The target is the uncharacterized 9.5 kDa protein from the frd-Gp32 intergenic region of Enterobacteria phage T4.

Target sequence: MRLQRQSIKDSEVRGKWYFNIIGKDSELVEKAEHLLRDMGWEDECDGCPLYEDGESAGFWIYHSDVEQFKADWKIVKKSV

Starting antibody Fv, numbered sequentially along each chain: VH: EVQLVQSGAEVKKPGASVKVSCKASGYNVLFSLIHWVRQAPGQGLEWIGGIRLVNGLTYYRRKFQGRVTMTADTSTSTVYMELSSLRSEDTAVYYCARKYSSDYIHIYALAYWGQGTLVTVSS VL: DVQVTQSPSSLSASVGDRVTITCRSSQSLLLLSGKNALSWYLHKPGKAPQLLIYDGSNRLSGVPDRFSGSGSGTDFTLTISSLQPEDFATYYCLQRERYPWTFGQGTKVEIK

Predicted structure:
Amino acid sequence: MRLQRQSIKDSEVRGKWYFNIIGKDSELVEKAEHLLRDMGWEDECDGCPLYEDGESAGFWIYHSDVEQFKADWKIVKKSV
Amino acid sequence: EVQLVQSGAEVKKPGASVKVSCKASGYNVLFSLIHWVRQAPGQGLEWIGGIRLVNGLTYYRRKFQGRVTMTADTSTSTVYMELSSLRSEDTAVYYCARKYSSDYIHIYALAYWGQGTLVTVSS
Amino acid sequence: DVQVTQSPSSLSASVGDRVTITCRSSQSLLLLSGKNALSWYLHKPGKAPQLLIYDGSNRLSGVPDRFSGSGSGTDFTLTISSLQPEDFATYYCLQRERYPWTFGQGTKVEIK
Repeated sequence: MRLQRQSIKDSEVRGKWYFNIIGKDSELVEKAEHLLRDMGWEDECDGCPLYEDGESAGFWIYHSDVEQFKADWKIVKKSV
Repeated sequence: EVQLVQSGAEVKKPGASVKVSCKASGYNVLFSLIHWVRQAPGQGLEWIGGIRLVNGLTYYRRKFQGRVTMTADTSTSTVYMELSSLRSEDTAVYYCARKYSSDYIHIYALAYWGQGTLVTVSS
Repeated sequence: DVQVTQSPSSLSASVGDRVTITCRSSQSLLLLSGKNALSWYLHKPGKAPQLLIYDGSNRLSGVPDRFSGSGSGTDFTLTISSLQPEDFATYYCLQRERYPWTFGQGTKVEIK
């Protein structure tokens, strides 16, 4: 299971980047998503592009918050 | 059920410190942020900051930076807020609060509140 | 920091009155998810604040339907359709779009 930043032009106007949690096990991806939401990361994209070779969940993250988001992701990844 | 239980009232002199505890229970409490909010007499609600139990991550309102320290004890699911160099304007009721979370349902609003802790700063 | 400003600061009303309180934000609170990062609280002396409305317009379970929230982006409204004796309190909006979280200054609703 991995975290991947997507290149979405709208992030420049809004100051956010789009990140995907990507994995092959939908239950693990869903658990990881919900732990990040418990931590307060909430700006998920409804209907955003799906990752075609697996399961995914997405978050819109301010550029200034990316370092903290990645740190939180590492905690969540170890907990699932 | 989510519960937040705070320590009792405190009376302090100017220049001292106070440490208020908040024992948290319920679903996924270790991953959630515990927020601290205060209300001084005749004033509105003021967000102070928050702490996440699992990793001790803190957010502080800049006004309190340098005077507030939040810590967590994961073994007892308890967070602490310490405010130093107390002034008379720090007299307030201090609340801990948490967002709603249950079975993959998230409401990003302060749904759960402790009972409040009165801190009185007087000479 | 995101500023939120409530209006009015106080009002006097009678039981049965319709009450309207506004909250204006210095920047949009509309998230990319389509949710508004704004909640409304009721606060009485000696009690903890109580969540009424989340995401701008969603009533928390157990909150009476006389409370409603509306608006999007920068302008939000809390409406009490028929004021009851237990509704005399101070009301606050709270933005969560960005840290630090910020409350409005409050609106005190008093008996006329």

All structures here, and all verdicts on whether a change strengthens, weakens or preserves binding, are computed rather than measured.

True or false: the heavy H106->K variant and the starting design bind the target about equally?

Result: True, as predicted. Histidine in this CDR-H3 position hydrogen-bonds to H34 and D38 on a target helix. Lysine lies against the same residues and trades those bonds for a salt bridge to target D38, apparently an even exchange. The starting design remains the running best.

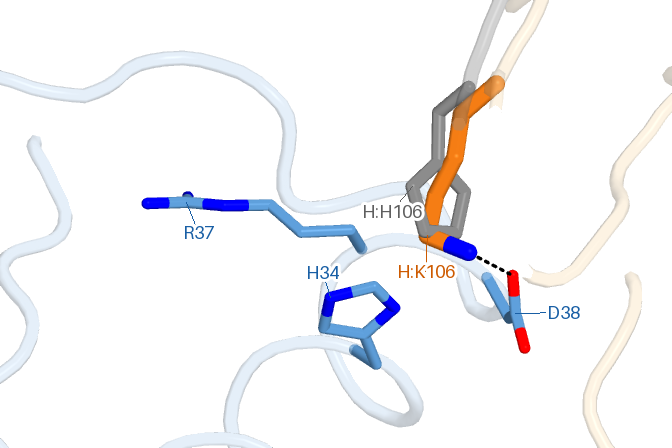
Heavy H106->K beside target H34, R37 and D38, with the old side chain gray, the new one orange and target residues blue. Throughout, dashed lines are the polar contacts of just the one model drawn; some don't hold up in repeat predictions, and the text doesn't count them.

Up, down or flat: how does heavy V54->I affect binding?

Result: Flat, by computation. The CDR-H2 valine only grazes target M39 and I75. The larger isoleucine settles against target I75, but the added hydrophobic contact brings no clear benefit and is not kept.

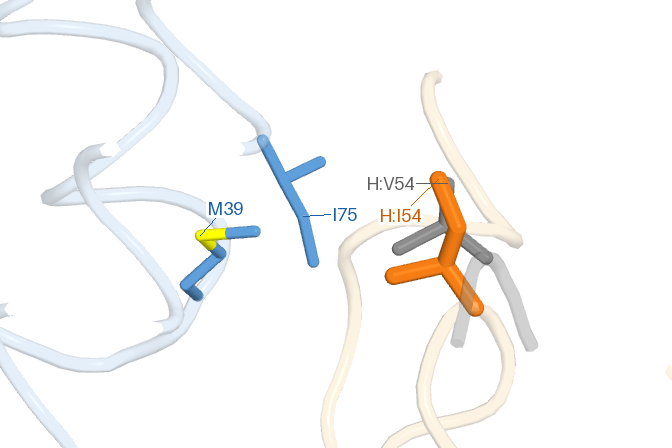
Heavy V54->I with target M39 and I75.

What is the expected outcome of heavy S32->Y with heavy Y108->R?

Result: Binding is predicted to fall sharply, and the pair is dropped. Heavy S32 has little contact with target D38, whereas heavy Y108 hydrogen-bonds to target R37 and lies against R37, G40 and E42. The variant cannot be placed reliably on the target, so contacts cannot show which change is responsible.

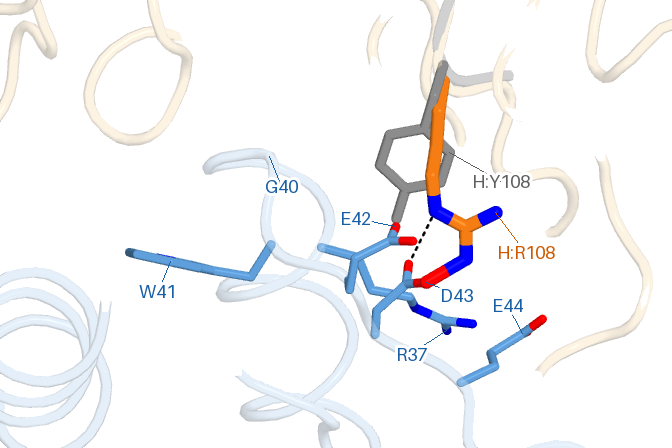
Heavy Y108->R with target R37 and the loop from G40 to E44.

Does heavy H106->F with light L32->S make this a weaker binder?

Result: No, it is predicted to be stronger and becomes the running best. Phenylalanine gives up histidine's hydrogen bonds but still covers target R37 and D38. In CDR-L1, serine hydrogen-bonds to target R14, where leucine only packed, and retains the contact with target W60 and the backbone bond to D43. Heavy Y108 also gains a hydrogen bond to target E44. Neither change can be credited alone.

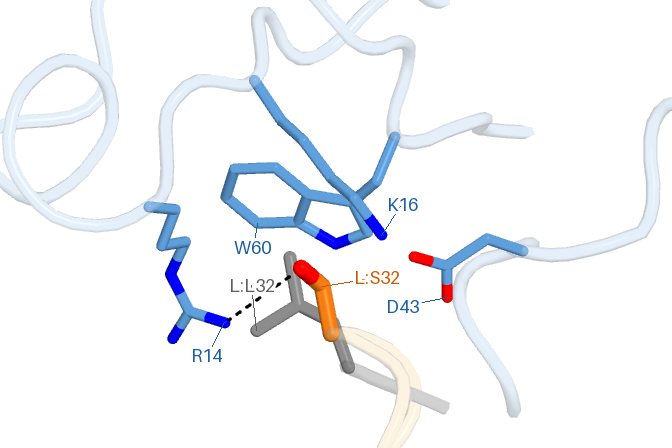
Light L32->S with target R14, K16, D43 and W60.

True or false: light S32->M leaves binding about equal to that of the running best?

Result: False; predicted binding is slightly better, and methionine is carried forward. The hydrogen bond to target R14 goes, but the longer side chain rests on target V13 and D43 as well as W60, and the backbone bond to D43 survives. A flexible, nonpolar chain plausibly suits the valine and tryptophan here.

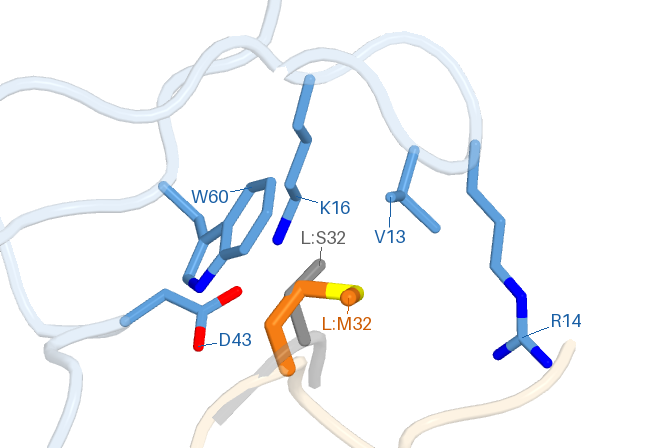
Light S32->M with target V13, R14, K16, D43 and W60.

Does binding go up, go down or stay flat with light M32->L and light Y99->K?

Result: Far down in the prediction, so neither is kept. The variant replaces the methionine lying against target V13 and W60, along with a CDR-L3 tyrosine that has no consistent target contact. The tyrosine might support the binder's own loops, but without a trustworthy model of the complex this is a guess.

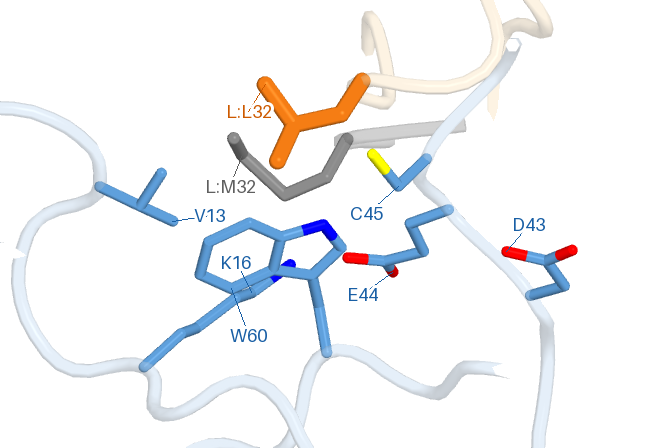
Light M32->L with target V13, K16, D43, E44, C45 and W60.

What should we expect from heavy S32->H with heavy V54->Y?

Result: Weaker predicted binding, and the running best stands. Both small residues originally just brush the target. Histidine now hydrogen-bonds to target D38 and tyrosine leans on target I75, but heavy N28, F31 and N55 lose their contacts with target L35, S79 and I75, respectively. The added bulk may displace useful neighbours.

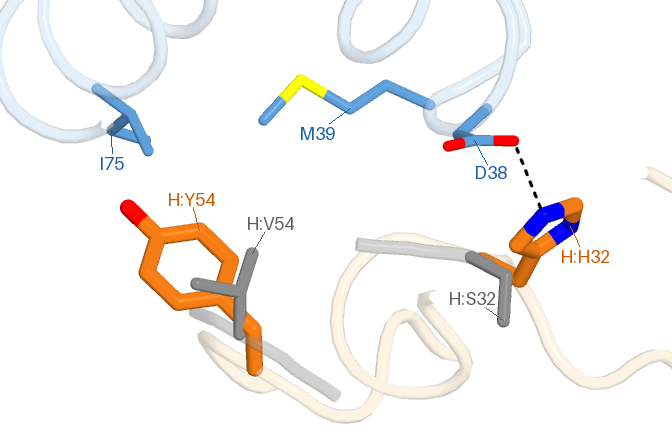
Heavy S32->H and heavy V54->Y with target D38, M39 and I75.

Does heavy Y108->Q with light R98->K weaken the binder?

Result: No, computed binding is about unchanged. Glutamine keeps tyrosine's contact with target E42 but loses its hold on E44, and lysine scarcely reaches target Y62, where arginine rested. These losses seem affordable, though the pair is not adopted.

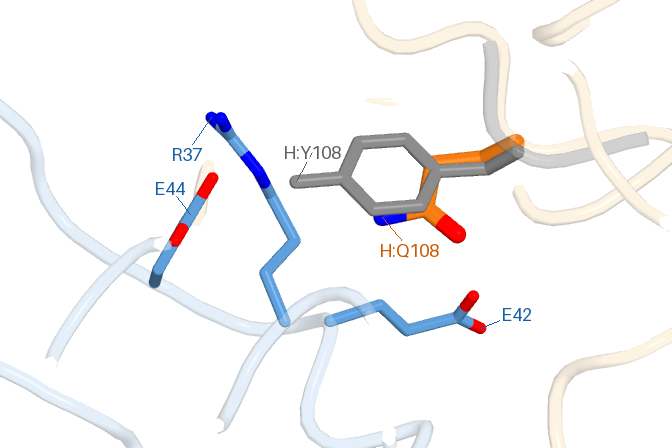
Heavy Y108->Q with target R37, E42 and E44.

True or false: with light M32->L alone, the variant and the running best bind about equally?

Result: False; the variant is predicted to bind worse, so methionine stays. Leucine keeps the contact with target W60 and the backbone bond to D43, but lies against target R14 and K16 instead of V13. Heavy K99 also loses its salt bridge to target E42, so the cost may come partly from a wider shift.

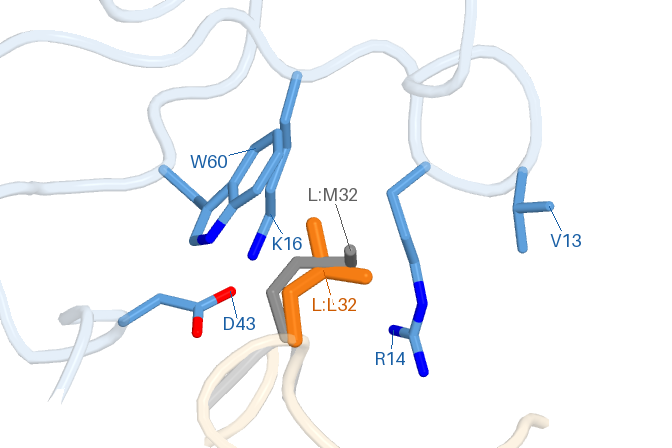
Light M32->L with target V13, R14, K16, D43 and W60.

Up, down or flat: where does heavy F106->V with light L31->R take binding?

Result: Flat in the model, and neither is kept. Valine still touches target R37 but no longer D38. Arginine exchanges leucine's contact with target D43 for salt bridges to E42 and E44. That gain may be offset by its closeness to the positive target K16 and by heavy K99 losing its own bridge to target E42.

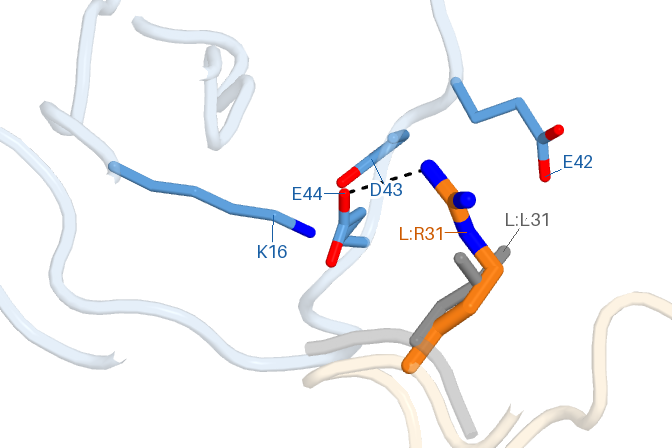
Light L31->R with target K16, E42, D43 and E44.

What is the likely effect of heavy F106->K?

Result: Binding is expected to diminish, so phenylalanine stays. The ring covers target R37 and D38, whereas lysine leaves D38, forms salt bridges to target E33 and E44, and brings its positive charge near R37. Repulsion may outweigh the new bridges. Lysine matched histidine earlier, but there it paired with target D38 and faced a different running best.

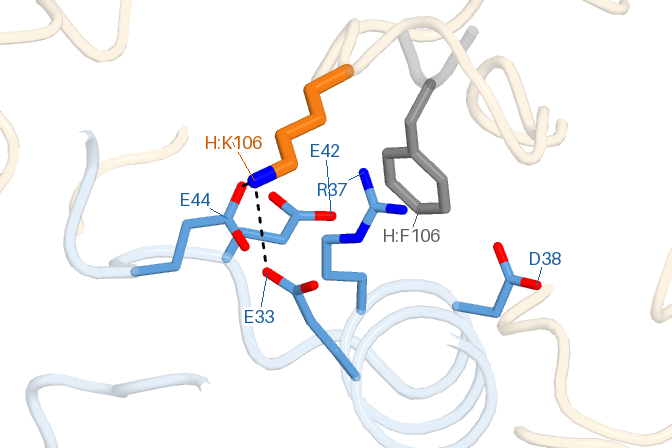
Heavy F106->K with target E33, R37, D38, E42 and E44.

Does heavy L57->R make the binder weaker?

Result: Yes, it is predicted to be weaker and is set aside. Both side chains lie against target Q68, so the new charge in CDR-H2 finds no salt-bridge partner. Elsewhere, heavy N28 parts from target L35 and heavy K99 from target E42. The local contact alone does not explain the decline.

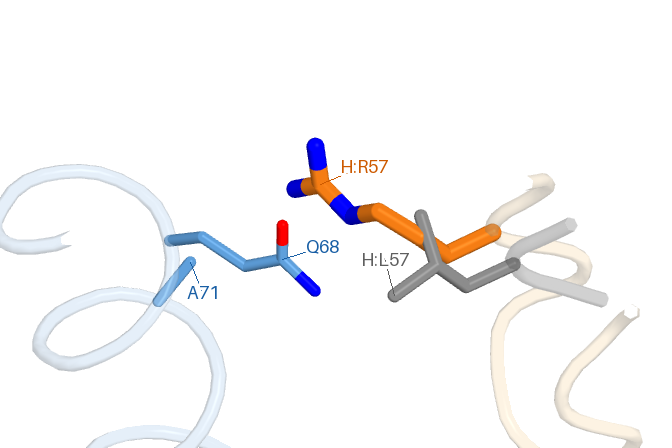
Heavy L57->R with target Q68 and A71.

True or false: heavy Y108->N with light L31->Y binds about as well as the running best?

Result: False; predicted binding is far worse, and both are discarded. The original residues meet the target's acidic loop, heavy Y108 at E42 and E44 and light L31 at D43. Shrinking one while enlarging the other may spoil that fit, but no dependable bound structure emerges to confirm it.

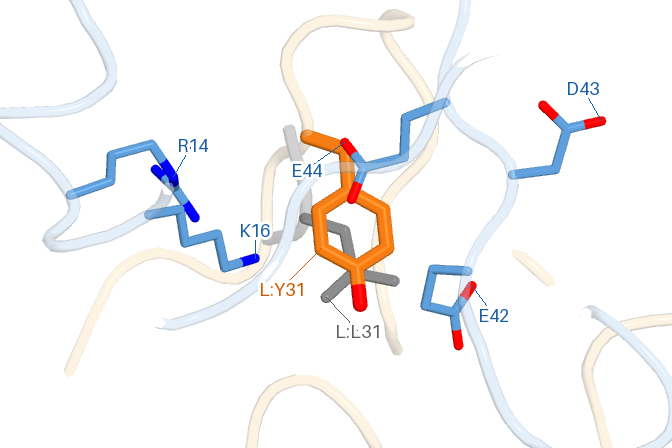
Light L31->Y with target R14, K16, E42, D43 and E44.

Is binding up, down or flat after heavy K99->L with light M32->R?

Result: Flat, as modelled, leaving the running best in place. Leucine forfeits lysine's salt bridge to target E42 and only skims G40. Arginine retains methionine's contacts with target V13 and W60 while moving from D43 to E44. New hydrogen bonds from heavy Y27 to target H34 and D38 may compensate.

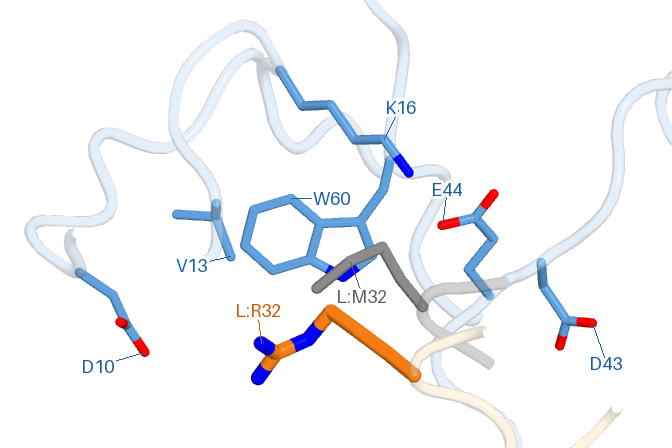
Light M32->R with target D10, V13, K16, D43, E44 and W60.

What outcome is expected for heavy L33->M with heavy F106->Q?

Result: Improved predicted binding, making this the running best. Glutamine stays against target R37 and hydrogen-bonds to H34 and D38, which phenylalanine cannot do. Its amide can both donate and accept, a plausible match for this polar helix face. Heavy Y27 also gains a bond to target H34. Heavy position 33 goes from grazing target D38 and M39 to no lasting contact, although an indirect contribution cannot be excluded.

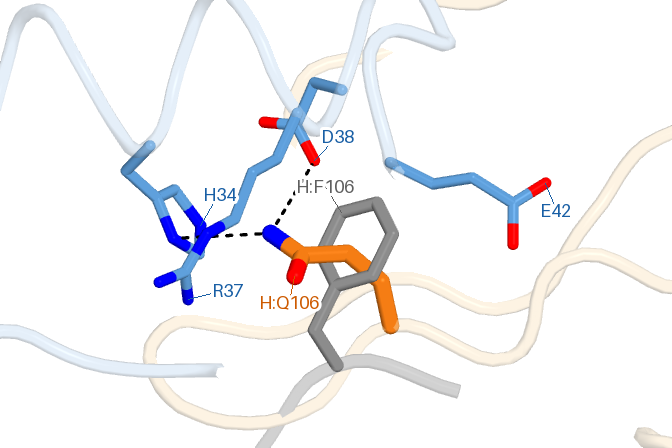
Heavy F106->Q with target H34, R37, D38 and E42.

Does light M32->L weaken this new running best?

Result: No, computed binding is about the same, and methionine is retained. Leucine again touches target R14, K16 and W60 and keeps the backbone bond to D43, but this time it also reaches V13. Preserving that contact may be why the change is now tolerated.

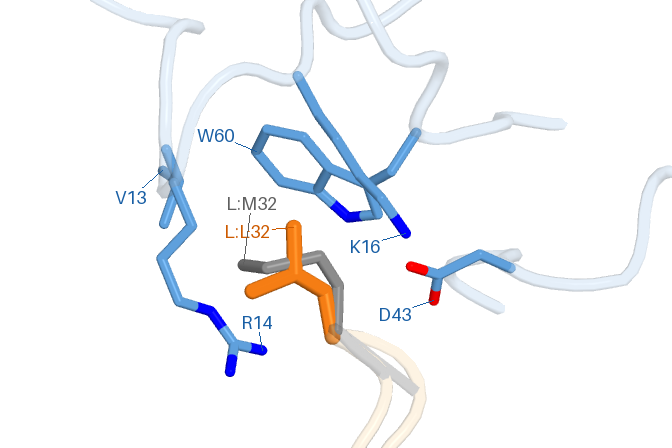
Light M32->L with target V13, R14, K16, D43 and W60.

True or false: heavy Q106->Y with light M32->P binds about as well as the running best?

Result: True, according to the prediction, and neither is adopted. Tyrosine trades glutamine's hydrogen bonds for others to target E42 and the R37 backbone. Proline touches target R14, K16 and W60 but leaves V13 and, having no backbone NH, loses the bond to D43. Gains at one site may mask losses at the other.

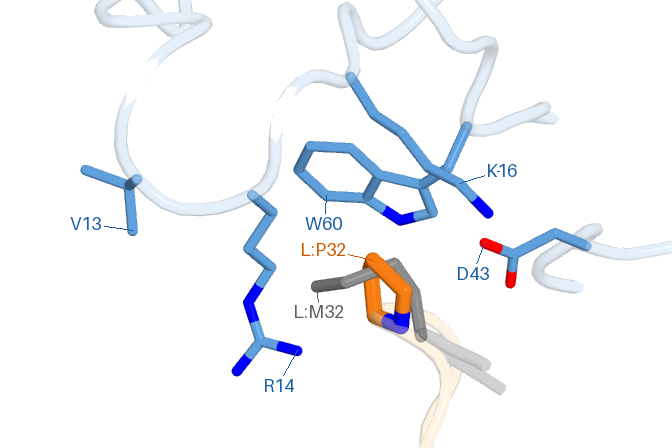
Light M32->P with target V13, R14, K16, D43 and W60.

Up, down or flat: how does heavy Q106->K with light M32->L affect binding?

Result: Steeply down, by computation, so the pair is rejected. Lysine loses the hydrogen bonds to target H34 and D38 and, while bridging to E44, sits near the positive R37. Heavy Y27 and K99 also lose their bonds to this helix. Leucine makes the same contacts as when it was tolerated alone in this design, which points to lysine or to the combination.

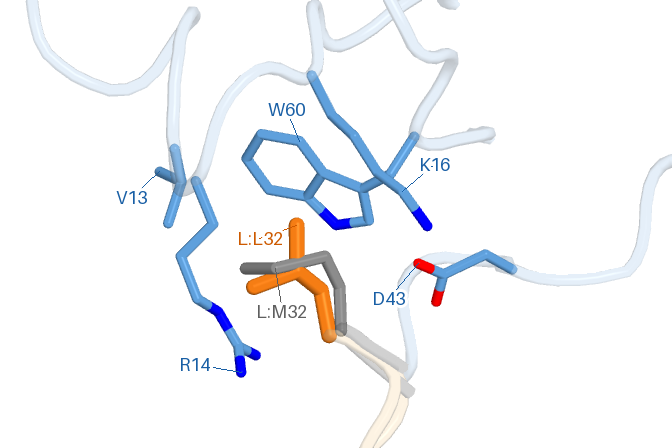
Light M32->L with target V13, R14, K16, D43 and W60.

What is the expected outcome of light E97->W with light R98->N?

Result: Much weaker predicted binding, and neither is kept. Both original CDR-L3 residues lie against target Y62; the glutamate hydrogen-bonds to it, and the arginine forms a salt bridge with target D65. Losing these pairings may be the cause, but the variant's placement is too uncertain to tell.

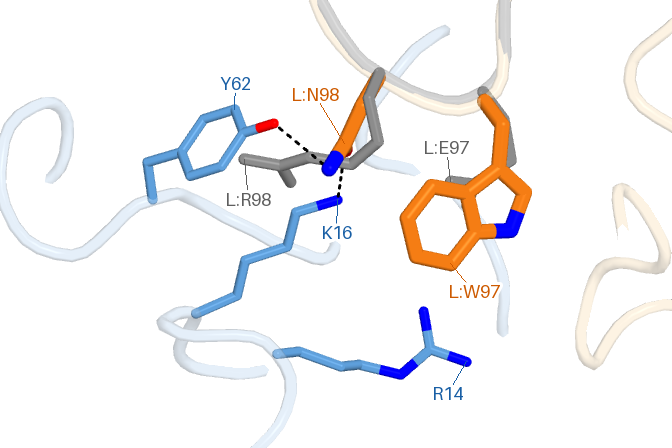
Light E97->W and light R98->N with target R14, K16 and Y62, the old binder laid onto the new pose.

The overall best design carries heavy L33->M, heavy H106->Q and light L32->M. It is predicted to bind far better than the start, with moderate confidence in the modelled interface.

Final sequence: VH: EVQLVQSGAEVKKPGASVKVSCKASGYNVLFSMIHWVRQAPGQGLEWIGGIRLVNGLTYYRRKFQGRVTMTADTSTSTVYMELSSLRSEDTAVYYCARKYSSDYIQIYALAYWGQGTLVTVSS VL: DVQVTQSPSSLSASVGDRVTITCRSSQSLLLMSGKNALSWYLHKPGKAPQLLIYDGSNRLSGVPDRFSGSGSGTDFTLTISSLQPEDFATYYCLQRERYPWTFGQGTKVEIK

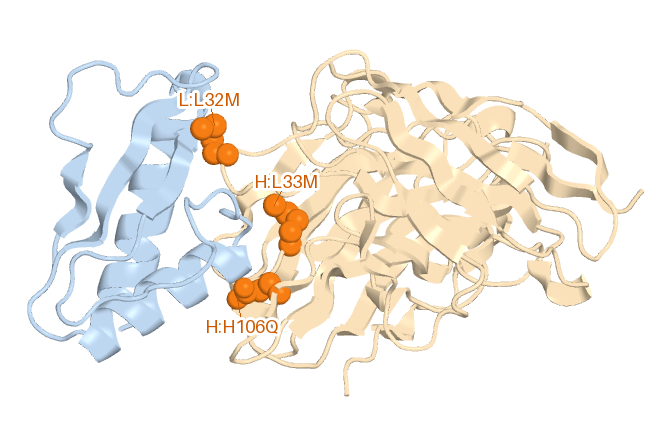
The whole final complex, with the target pale blue, the binder pale orange and side chains that differ from the start as orange spheres.

The predictions favor a binder that meets the target's H34, R37 and D38 with polar partners: heavy Y27, N28, K99 and S101, plus an uncharged residue at heavy 106. Glutamine there, tested together with heavy M33, fares well, and tyrosine is tolerated in one pairing. Nearby, heavy F31 covers the hydrophobic target L35 and M39, and heavy R52 pairs with target D72, though neither was varied.

At light 32, the predictions favor a side chain that spans target V13 and W60, with methionine the most dependable. Heavy Y108 and light L31 and S33 hold the acidic target loop from E42 to E44, while light E97 and R98 supply polar and charged partners for target Y62 and D65.

They disfavor lysine in place of glutamine or phenylalanine at heavy 106, arginine at heavy 57, and enlarging heavy 32 and 54 together. Paired changes involving heavy Y108 or light 97 to 99 are risky, with only the glutamine and lysine pair at heavy 108 and light 98 tolerated. Against this target, a new salt bridge alone is no assurance of better predicted binding.